# Fitting a Minibinder to the Surface of a Pyrophosphokinase

A binder for this site had to cover exposed hydrophobic side chains on the target's strands while accommodating the charged groups and flexible loops around them. Burying nonpolar surface is generally favorable, but stripping water from a charge is costly unless a partner replaces it.

The target was 2-amino-4-hydroxy-6-hydroxymethyldihydropteridine pyrophosphokinase from Gammaproteobacteria, an enzyme of folate biosynthesis.

Target sequence: MVRSHWLPAYIGVGSNLDSPQVQVESGMAAIAELPKTRMILRSSLYISKPLGPADQPDFINAVVATLTQLDPLKLLEYLQNIECRHGRERSEKWGPRTLDLDLLAVAGKVFNESHLTLPHPGIAERNFVLLPWQDVAPYFVVPKLGAVKDLAEKVSVKPEIRMIV

Starting binder, 69 residues: MRLEIMGFIDKHHNDFETDEEAAKAAHKEFLSDDEKEFEELYEEGKDEDGEFDLPKFFLLLKEKADERQ

This is the structural model for those sequences.
Amino acid sequence: MVRSHWLPAYIGVGSNLDSPQVQVESGMAAIAELPKTRMILRSSLYISKPLGPADQPDFINAVVATLTQLDPLKLLEYLQNIECRHGRERSEKWGPRTLDLDLLAVAGKVFNESHLTLPHPGIAERNFVLLPWQDVAPYFVVPKLGAVKDLAEKVSVKPEIRMIV
Amino acid sequence: MRLEIMGFIDKHHNDFETDEEAAKAAHKEFLSDDEKEFEELYEEGKDEDGEFDLPKFFLLLKEKADERQ
């Protein structure tokens, strides 16, 4: 029975630096080129006001739906490499970022390791994750949290967020 | 249709012993149970080495399903 399985994997893509829309598009293109991974759907882009310091630029966010044969830790490694190629800095916890790639979920897997938490922490509180995720998988059940559509329906309307056509 | 295909994947990714069985179930769900139609799409889902590529098949299936709407 055991063989290489294609598992659904959901990745949040965000930026608020250096032409954020271009950075998000570049991040999604890089994900599509990963080994043993195929992009199935991508969301619209969403623009939102920053949380934290008010003088930060607005964020652009999207979510991609993939099928992957990679182990979650290996997939995370590849995502971190893409971030590095886009100039990710480790200097500020709340500062602006050229590109963020967040591994949101891999099927129904639950990981609680120092290097990887699945589902990604804080999903239920982030409209800039849940709204684009609803574009690609409204009926996906996030382990321990519930269906994406239900989470998106009740998530805070702050920060201000809208779809970019 | 795209959302329905992701719903199928999320629900069924562990339900089948082979990728061909998964592909056939998806074809029946979204297009038809016609064996000839399935076999034609299945052949399109093979890569240049003749290996079946299930994600490629799902993308082809989505395209075909969208055409019937």

The starting binder met the target mainly through helices 1 and 4. Each step made one or two mutations in the template, meaning the best design up to that point. All structures and binding changes here are computational predictions, not experimental observations.

## Step 1. P55E

P55E was predicted to be a heavy loser for binding. In helix 4, Pro55 had rested against the target's Trp6, Arg38 and Leu67. The variant could not be placed reliably, so its contacts were unknown. Despite the nearby arginine, a carboxylate probably suited this largely nonpolar niche poorly.

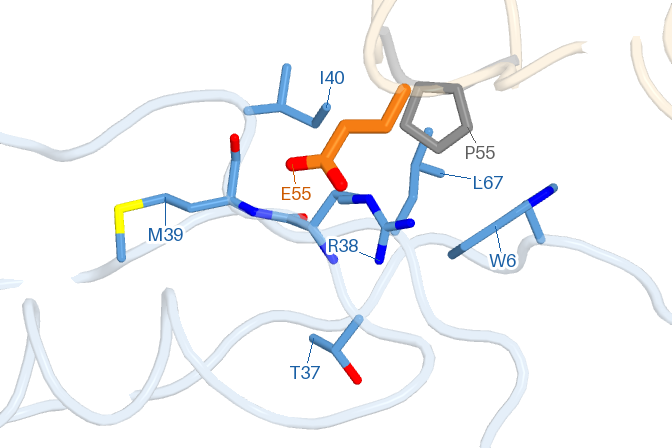
P55E, overlaid on the earlier design's pose near target Trp6, Arg38 and Leu67, with the old side chain gray, the new one orange and target residues blue. These views use one predicted model apiece and draw its polar contacts as dashes; some don't hold up in repeat predictions, and the text doesn't count them.

## Step 2. D19F

The predicted affinity of the D19F variant came out behind the template's. Asp19, in helix 2, had only grazed the target's Arg3 and Trp6. The variant yielded no dependable pose, and those faint contacts did not explain the decline.

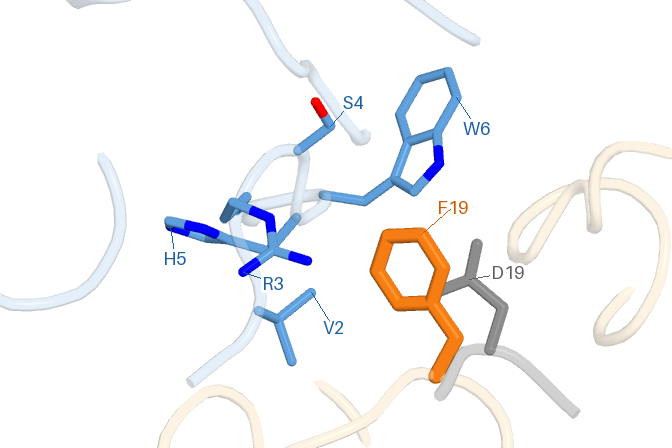
D19F near target Arg3, Ser4 and Trp6.

## Step 3. H13Y

The H13Y variant looked like a better binder in the model and became the template. Like histidine, the tyrosine at this loop position lay against the target's Leu7, Pro8 and Ala107, and it added a backbone hydrogen bond to target His5. Its larger ring plausibly covered this nonpolar patch more fully.

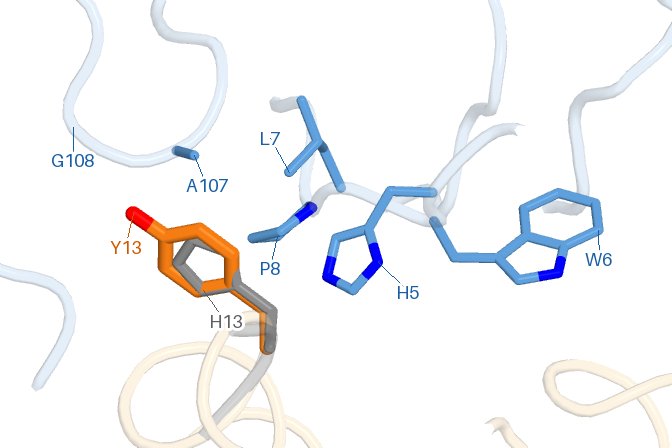
H13Y beside target His5, Leu7, Pro8 and Ala107.

## Step 4. Y13M

Y13M counted as a loser for predicted binding. Methionine gave up all of tyrosine's contacts and touched the target's Trp6 instead. Hydrophobicity alone seemed insufficient, with a flexible chain substituting poorly for a flat ring.

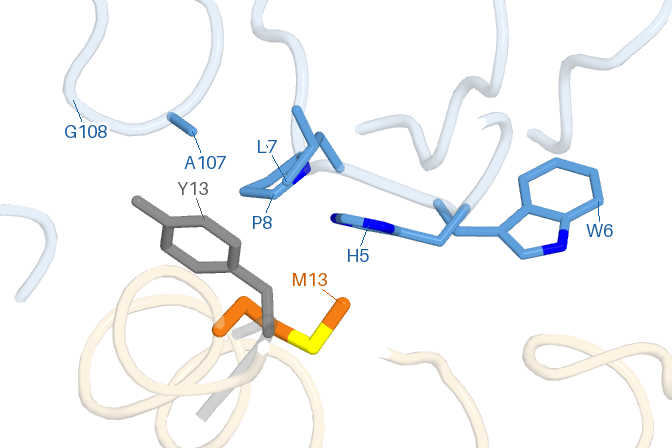
Y13M among target Trp6, Leu7, Pro8 and Ala107.

## Step 5. L54F and L59Q

With L54F and L59Q, computed affinity fell behind the template's. In helix 4, Phe54 met the target's Trp6 as leucine had, but Gln59 did not keep leucine's hold on target Ile40. The binder's Phe58 also left target Leu67. Lost nonpolar packing was a likely cause, though neither mutation could be blamed individually.

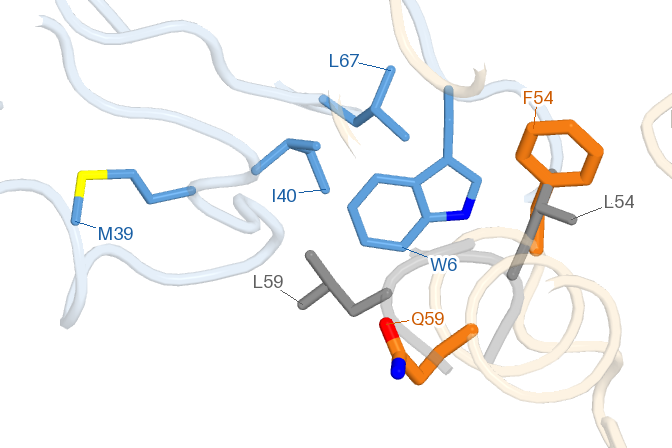
L54F and L59Q with target Trp6, Ile40 and Leu67.

## Step 6. M6F

The M6F variant was modelled as a much worse binder. Met6, in helix 1, had nestled among the target's Tyr10, Ile40, Leu41 and Ala65. Phenylalanine kept these neighbors and reached Thr66 and Leu67, but binder Ile9 lost target Pro8 and binder Leu59 lost target Ile40. The rigid ring may have wedged the surrounding surfaces apart.

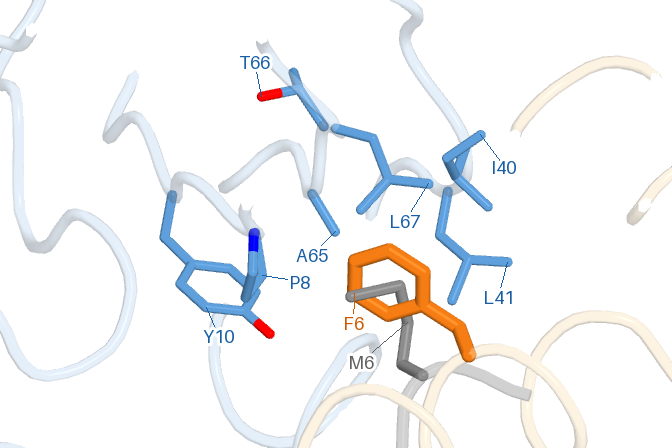
M6F amid target Tyr10, Ile40, Leu41, Ala65 and Leu67.

## Step 7. M6W

M6W was a predicted loser for binding. Of methionine's target partners, tryptophan retained only Ile40 and Leu41, and the binder's Ile9 and Leu59 lost their packing. Binder Asp19 gained contacts with target His5 and the Trp6 backbone, evidently without compensating. Tryptophan cost less than the smaller phenylalanine, suggesting that shape and flexibility mattered more than volume alone.

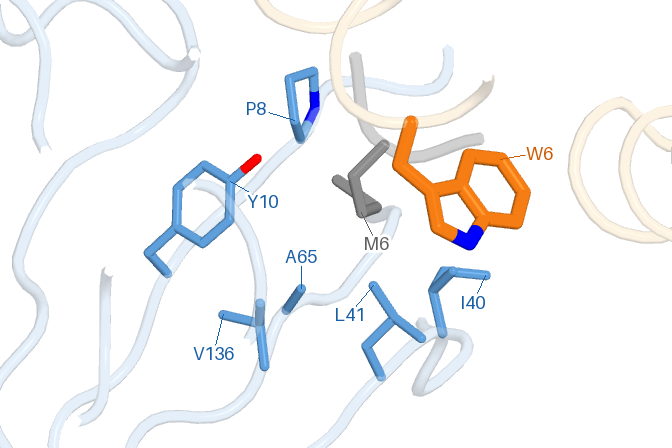
M6W near target Tyr10, Ile40, Leu41 and Ala65.

## Step 8. R2F and Y13W

The expected affinity of the variant carrying R2F and Y13W trailed the template's. In helix 1, Phe2 added target Ile40 to arginine's contact with Leu41, while Trp13 kept only Leu7 of tyrosine's target partners. Binder Met6 lost target Leu41 and Ala65, and binder Leu59 lost target Ile40. Either mutation could have been responsible.

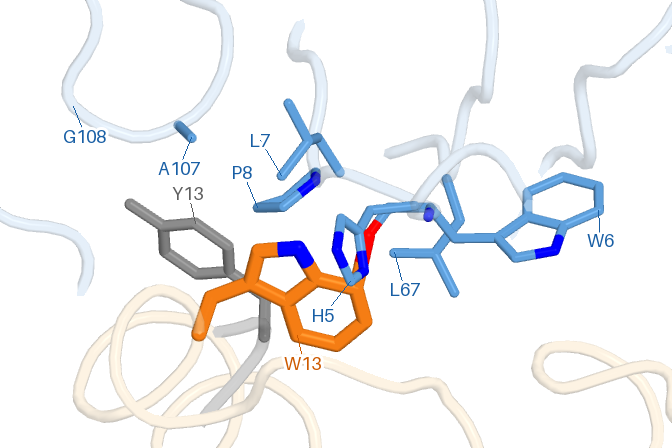
Y13W beside target Leu7, Pro8 and Ala107.

## Step 9. R2F

R2F alone also looked like a worse binder in the model. Phe2 again reached the target's Ile40 and Leu41, and the same Met6 and Leu59 contacts disappeared. R2F was therefore sufficient for those losses, perhaps because its ring competed for surface that other binder residues already covered.

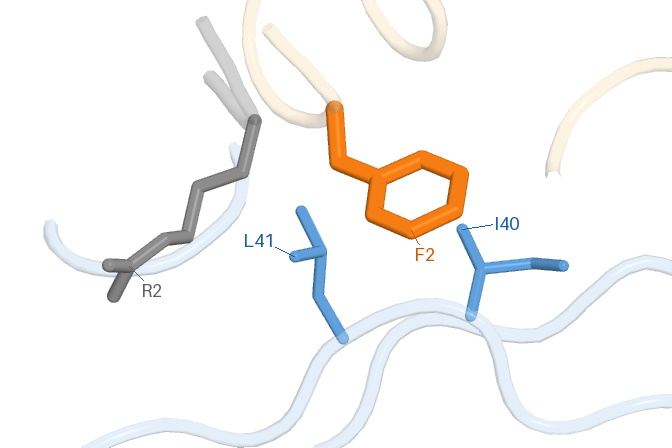
R2F against target Ile40 and Leu41.

## Step 10. D10E

D10E ranked as a loser for computed binding. Like aspartate, this helix 1 glutamate hydrogen-bonded to the target's Tyr10 and packed against Phe140, and binder Phe16 gained a backbone hydrogen bond to target Arg3. The contacts did not explain the result, although a longer side chain may cost more to immobilize.

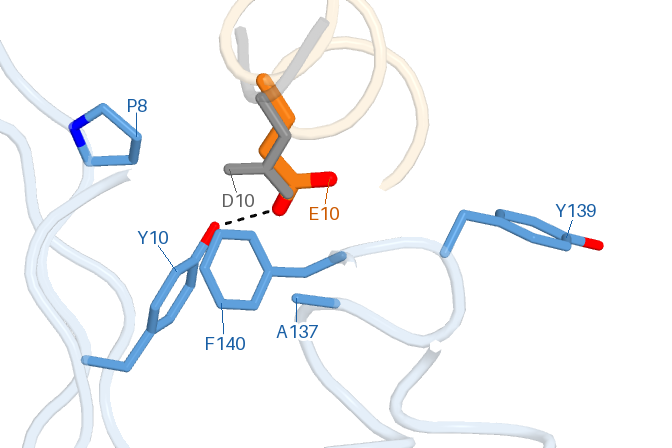
D10E with target Tyr10 and Phe140.

## Step 11. D53L

The predicted affinity of the D53L variant came out about even, and the template was kept. The loop residue Asp53 had formed a salt bridge with the target's Arg38, whereas leucine merely brushed Arg38 and Trp6. The ion pair apparently contributed little, as is common where water competes for both charges.

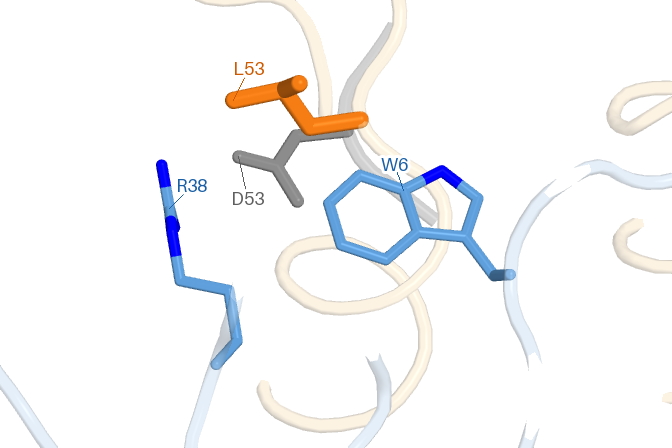
D53L near target Trp6 and Arg38.

## Step 12. L3E and D66E

With L3E and D66E, the design was modelled as a better binder and became the template. In helix 1, Leu3 had touched the target's Val136 and Pro138, and glutamate kept only Pro138. Position 66, in helix 4, made no lasting target contact with either side chain. Binder Arg2 gained hydrogen bonds to the backbones of target Arg42 and Asp135. These may have helped, but the credit could not be divided between the mutations.

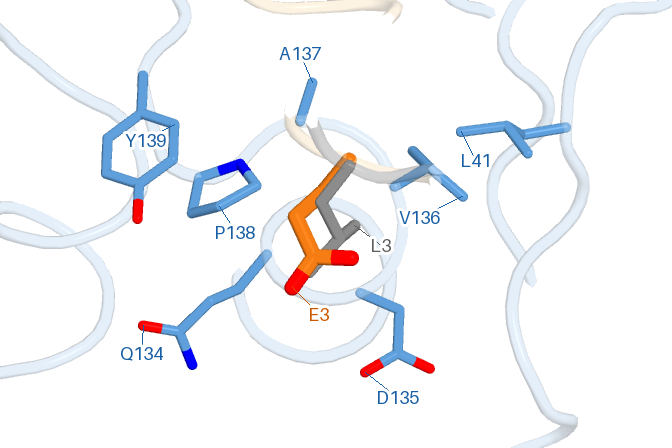
L3E beside target Asp135, Val136 and Pro138.

## Step 13. E17S and F58M

The pairing of E17S and F58M was a heavy loser for predicted binding. Loop position 17 traded a glancing contact with target Arg3 for one with His5, and Met58 still touched target Leu67, as phenylalanine had. However, the binder shifted: its Arg2 exchanged the Arg42 and Asp135 hydrogen bonds for one to the target's Ile40 backbone, and its Glu3 left target Pro138. The Phe58 ring may have steadied the pose, though its role was not isolated.

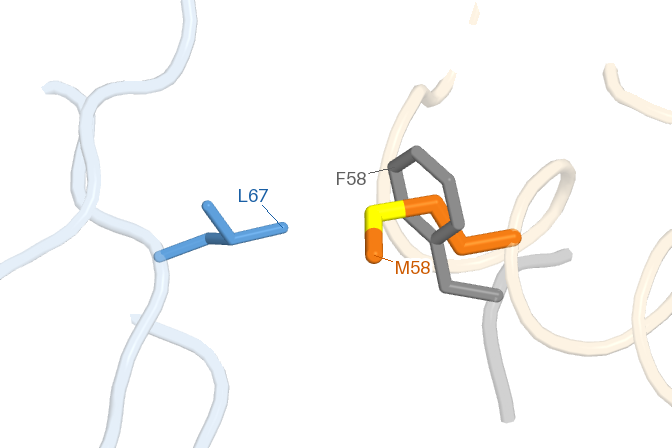
F58M against target Leu67.

## Step 14. L59F

The computed affinity of the L59F variant fell far behind the template's. Leucine had packed against the target's Ile40, but phenylalanine found no stable partner. Binder Arg2 lost its hydrogen bonds to the target backbone, and binder Asp10 lost packing against target Tyr10. Together with the glutamine variant, this suggested a need for a nonpolar side chain of leucine's shape.

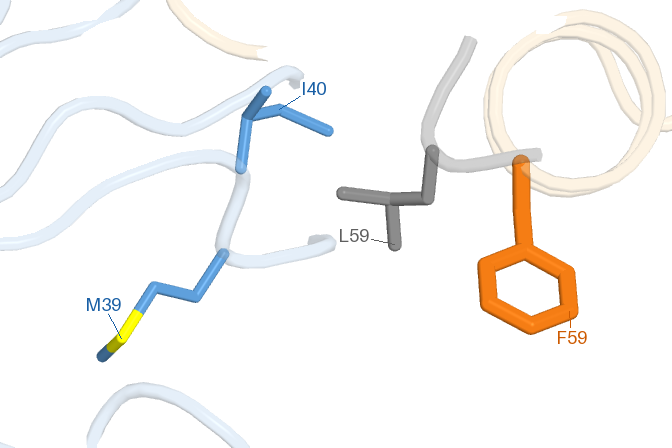
L59F near target Met39 and Ile40.

## Step 15. K62M

The K62M variant was predicted to be a better binder and became the template. In helix 4, lysine had touched the target's Leu41, while methionine covered both Leu41 and Ile40. An uncharged chain of similar length probably suited this hydrophobic pair better. Binder Asp19 gained a hydrogen bond to target Ser4. The improvement came despite binder Ile9 leaving target Pro8 and Arg2 losing its hydrogen bonds to the target backbone, so those bonds seemed dispensable.

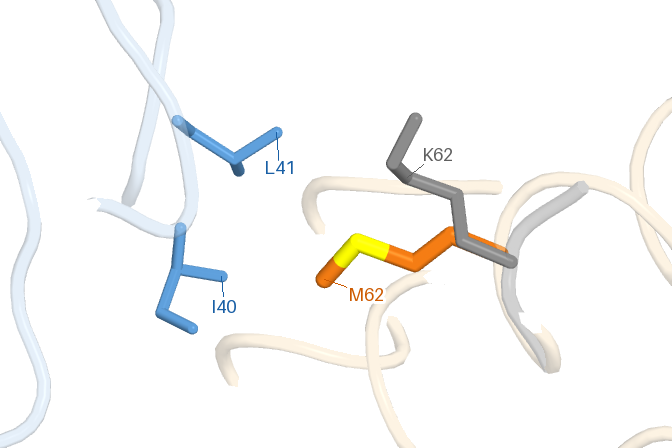
K62M against target Ile40 and Leu41.

## Step 16. D10N and Y42F

D10N with Y42F counted as a loser for modelled binding. Asn10 preserved aspartate's hydrogen bond to target Tyr10 and its packing against Tyr10 and Phe140. Position 42, in helix 3, had no steady target partner before or after. Binder Asp19 lost its bond to target Ser4, but the contacts did not reveal which mutation was at fault.

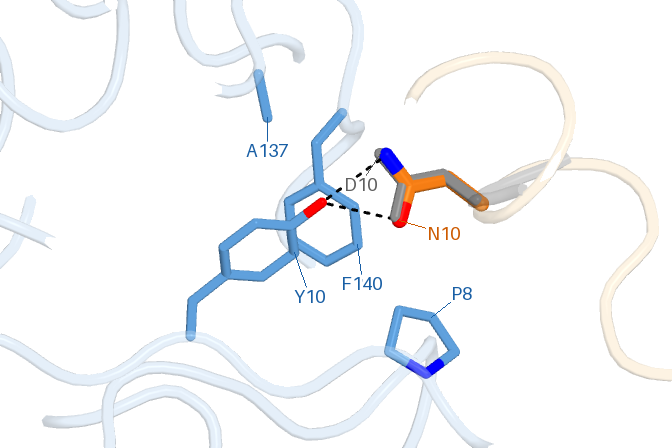
D10N with target Tyr10 and Phe140.

## Step 17. Y13D and T18A

With Y13D and T18A, predicted affinity came out far behind the template's. Asp13 only skimmed the target's Leu7, Pro8 and Ala107, where tyrosine had packed, along with nearby Arg3 and Trp6. Loop position 18 swapped a faint contact with target Val2 for one with Arg3. A small, charged side chain facing a nonpolar patch was the likelier cause, although neither mutation was tested alone.

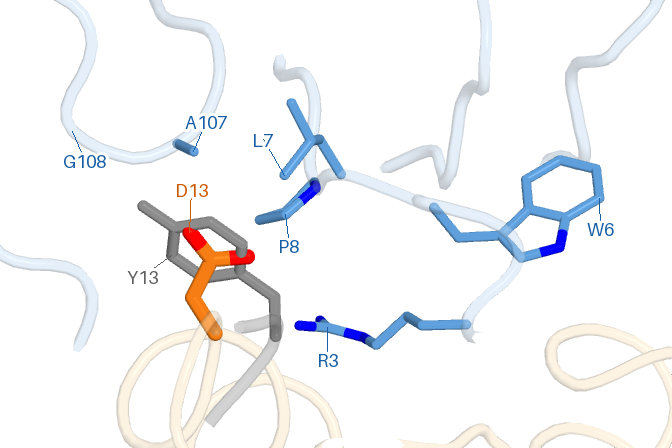
Y13D among target Arg3, Trp6, Leu7, Pro8 and Ala107.

## Step 18. E17D

The E17D variant looked neither better nor worse in predicted binding, and the template was kept. Glutamate had lightly touched the target's Met1, Val2 and Arg3, and aspartate grazed only Arg3. Shortening this peripheral side chain apparently mattered little.

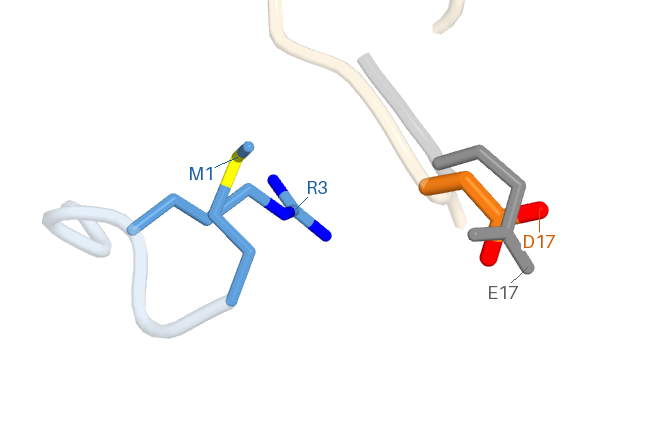
E17D near target Met1 and Arg3.

## What the Target Wanted

The best design came from step 15 and carried L3E, H13Y, K62M and D66E. It was predicted to bind far better than the starting binder, with a confidently modelled interface.

Final binder: MREEIMGFIDKHYNDFETDEEAAKAAHKEFLSDDEKEFEELYEEGKDEDGEFDLPKFFLLLMEKAEERQ

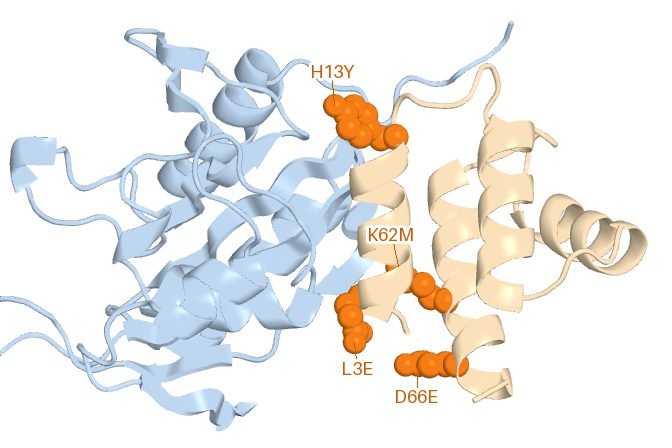
The final complex, with the target pale blue, the binder pale orange and side chains that differ from the start as orange spheres.

The predictions favored fitted, nonpolar coverage of the target's Ile40 and Leu41, supplied by the binder's flexible Met6 and Met62 and its branched Leu59. Binder Ile9, Leu54, Pro55 and Phe58 extended this surface over target Leu67 and Trp6. At position 13, tyrosine best suited the target's Leu7, Pro8 and Ala107, and at position 10, aspartate was the preferred partner for target Tyr10. Glutamates at 3 and 66 were favored as a pair, while the Asp53 salt bridge and the length of the acid at 17 mattered little.

The predictions argued against aromatic rings at binder positions 2, 6, 19 and 59, a negative charge at 55, and giving up Tyr13. Added hydrophobic surface was favored where it completed the cover of a nonpolar patch without dislodging the main packing around it.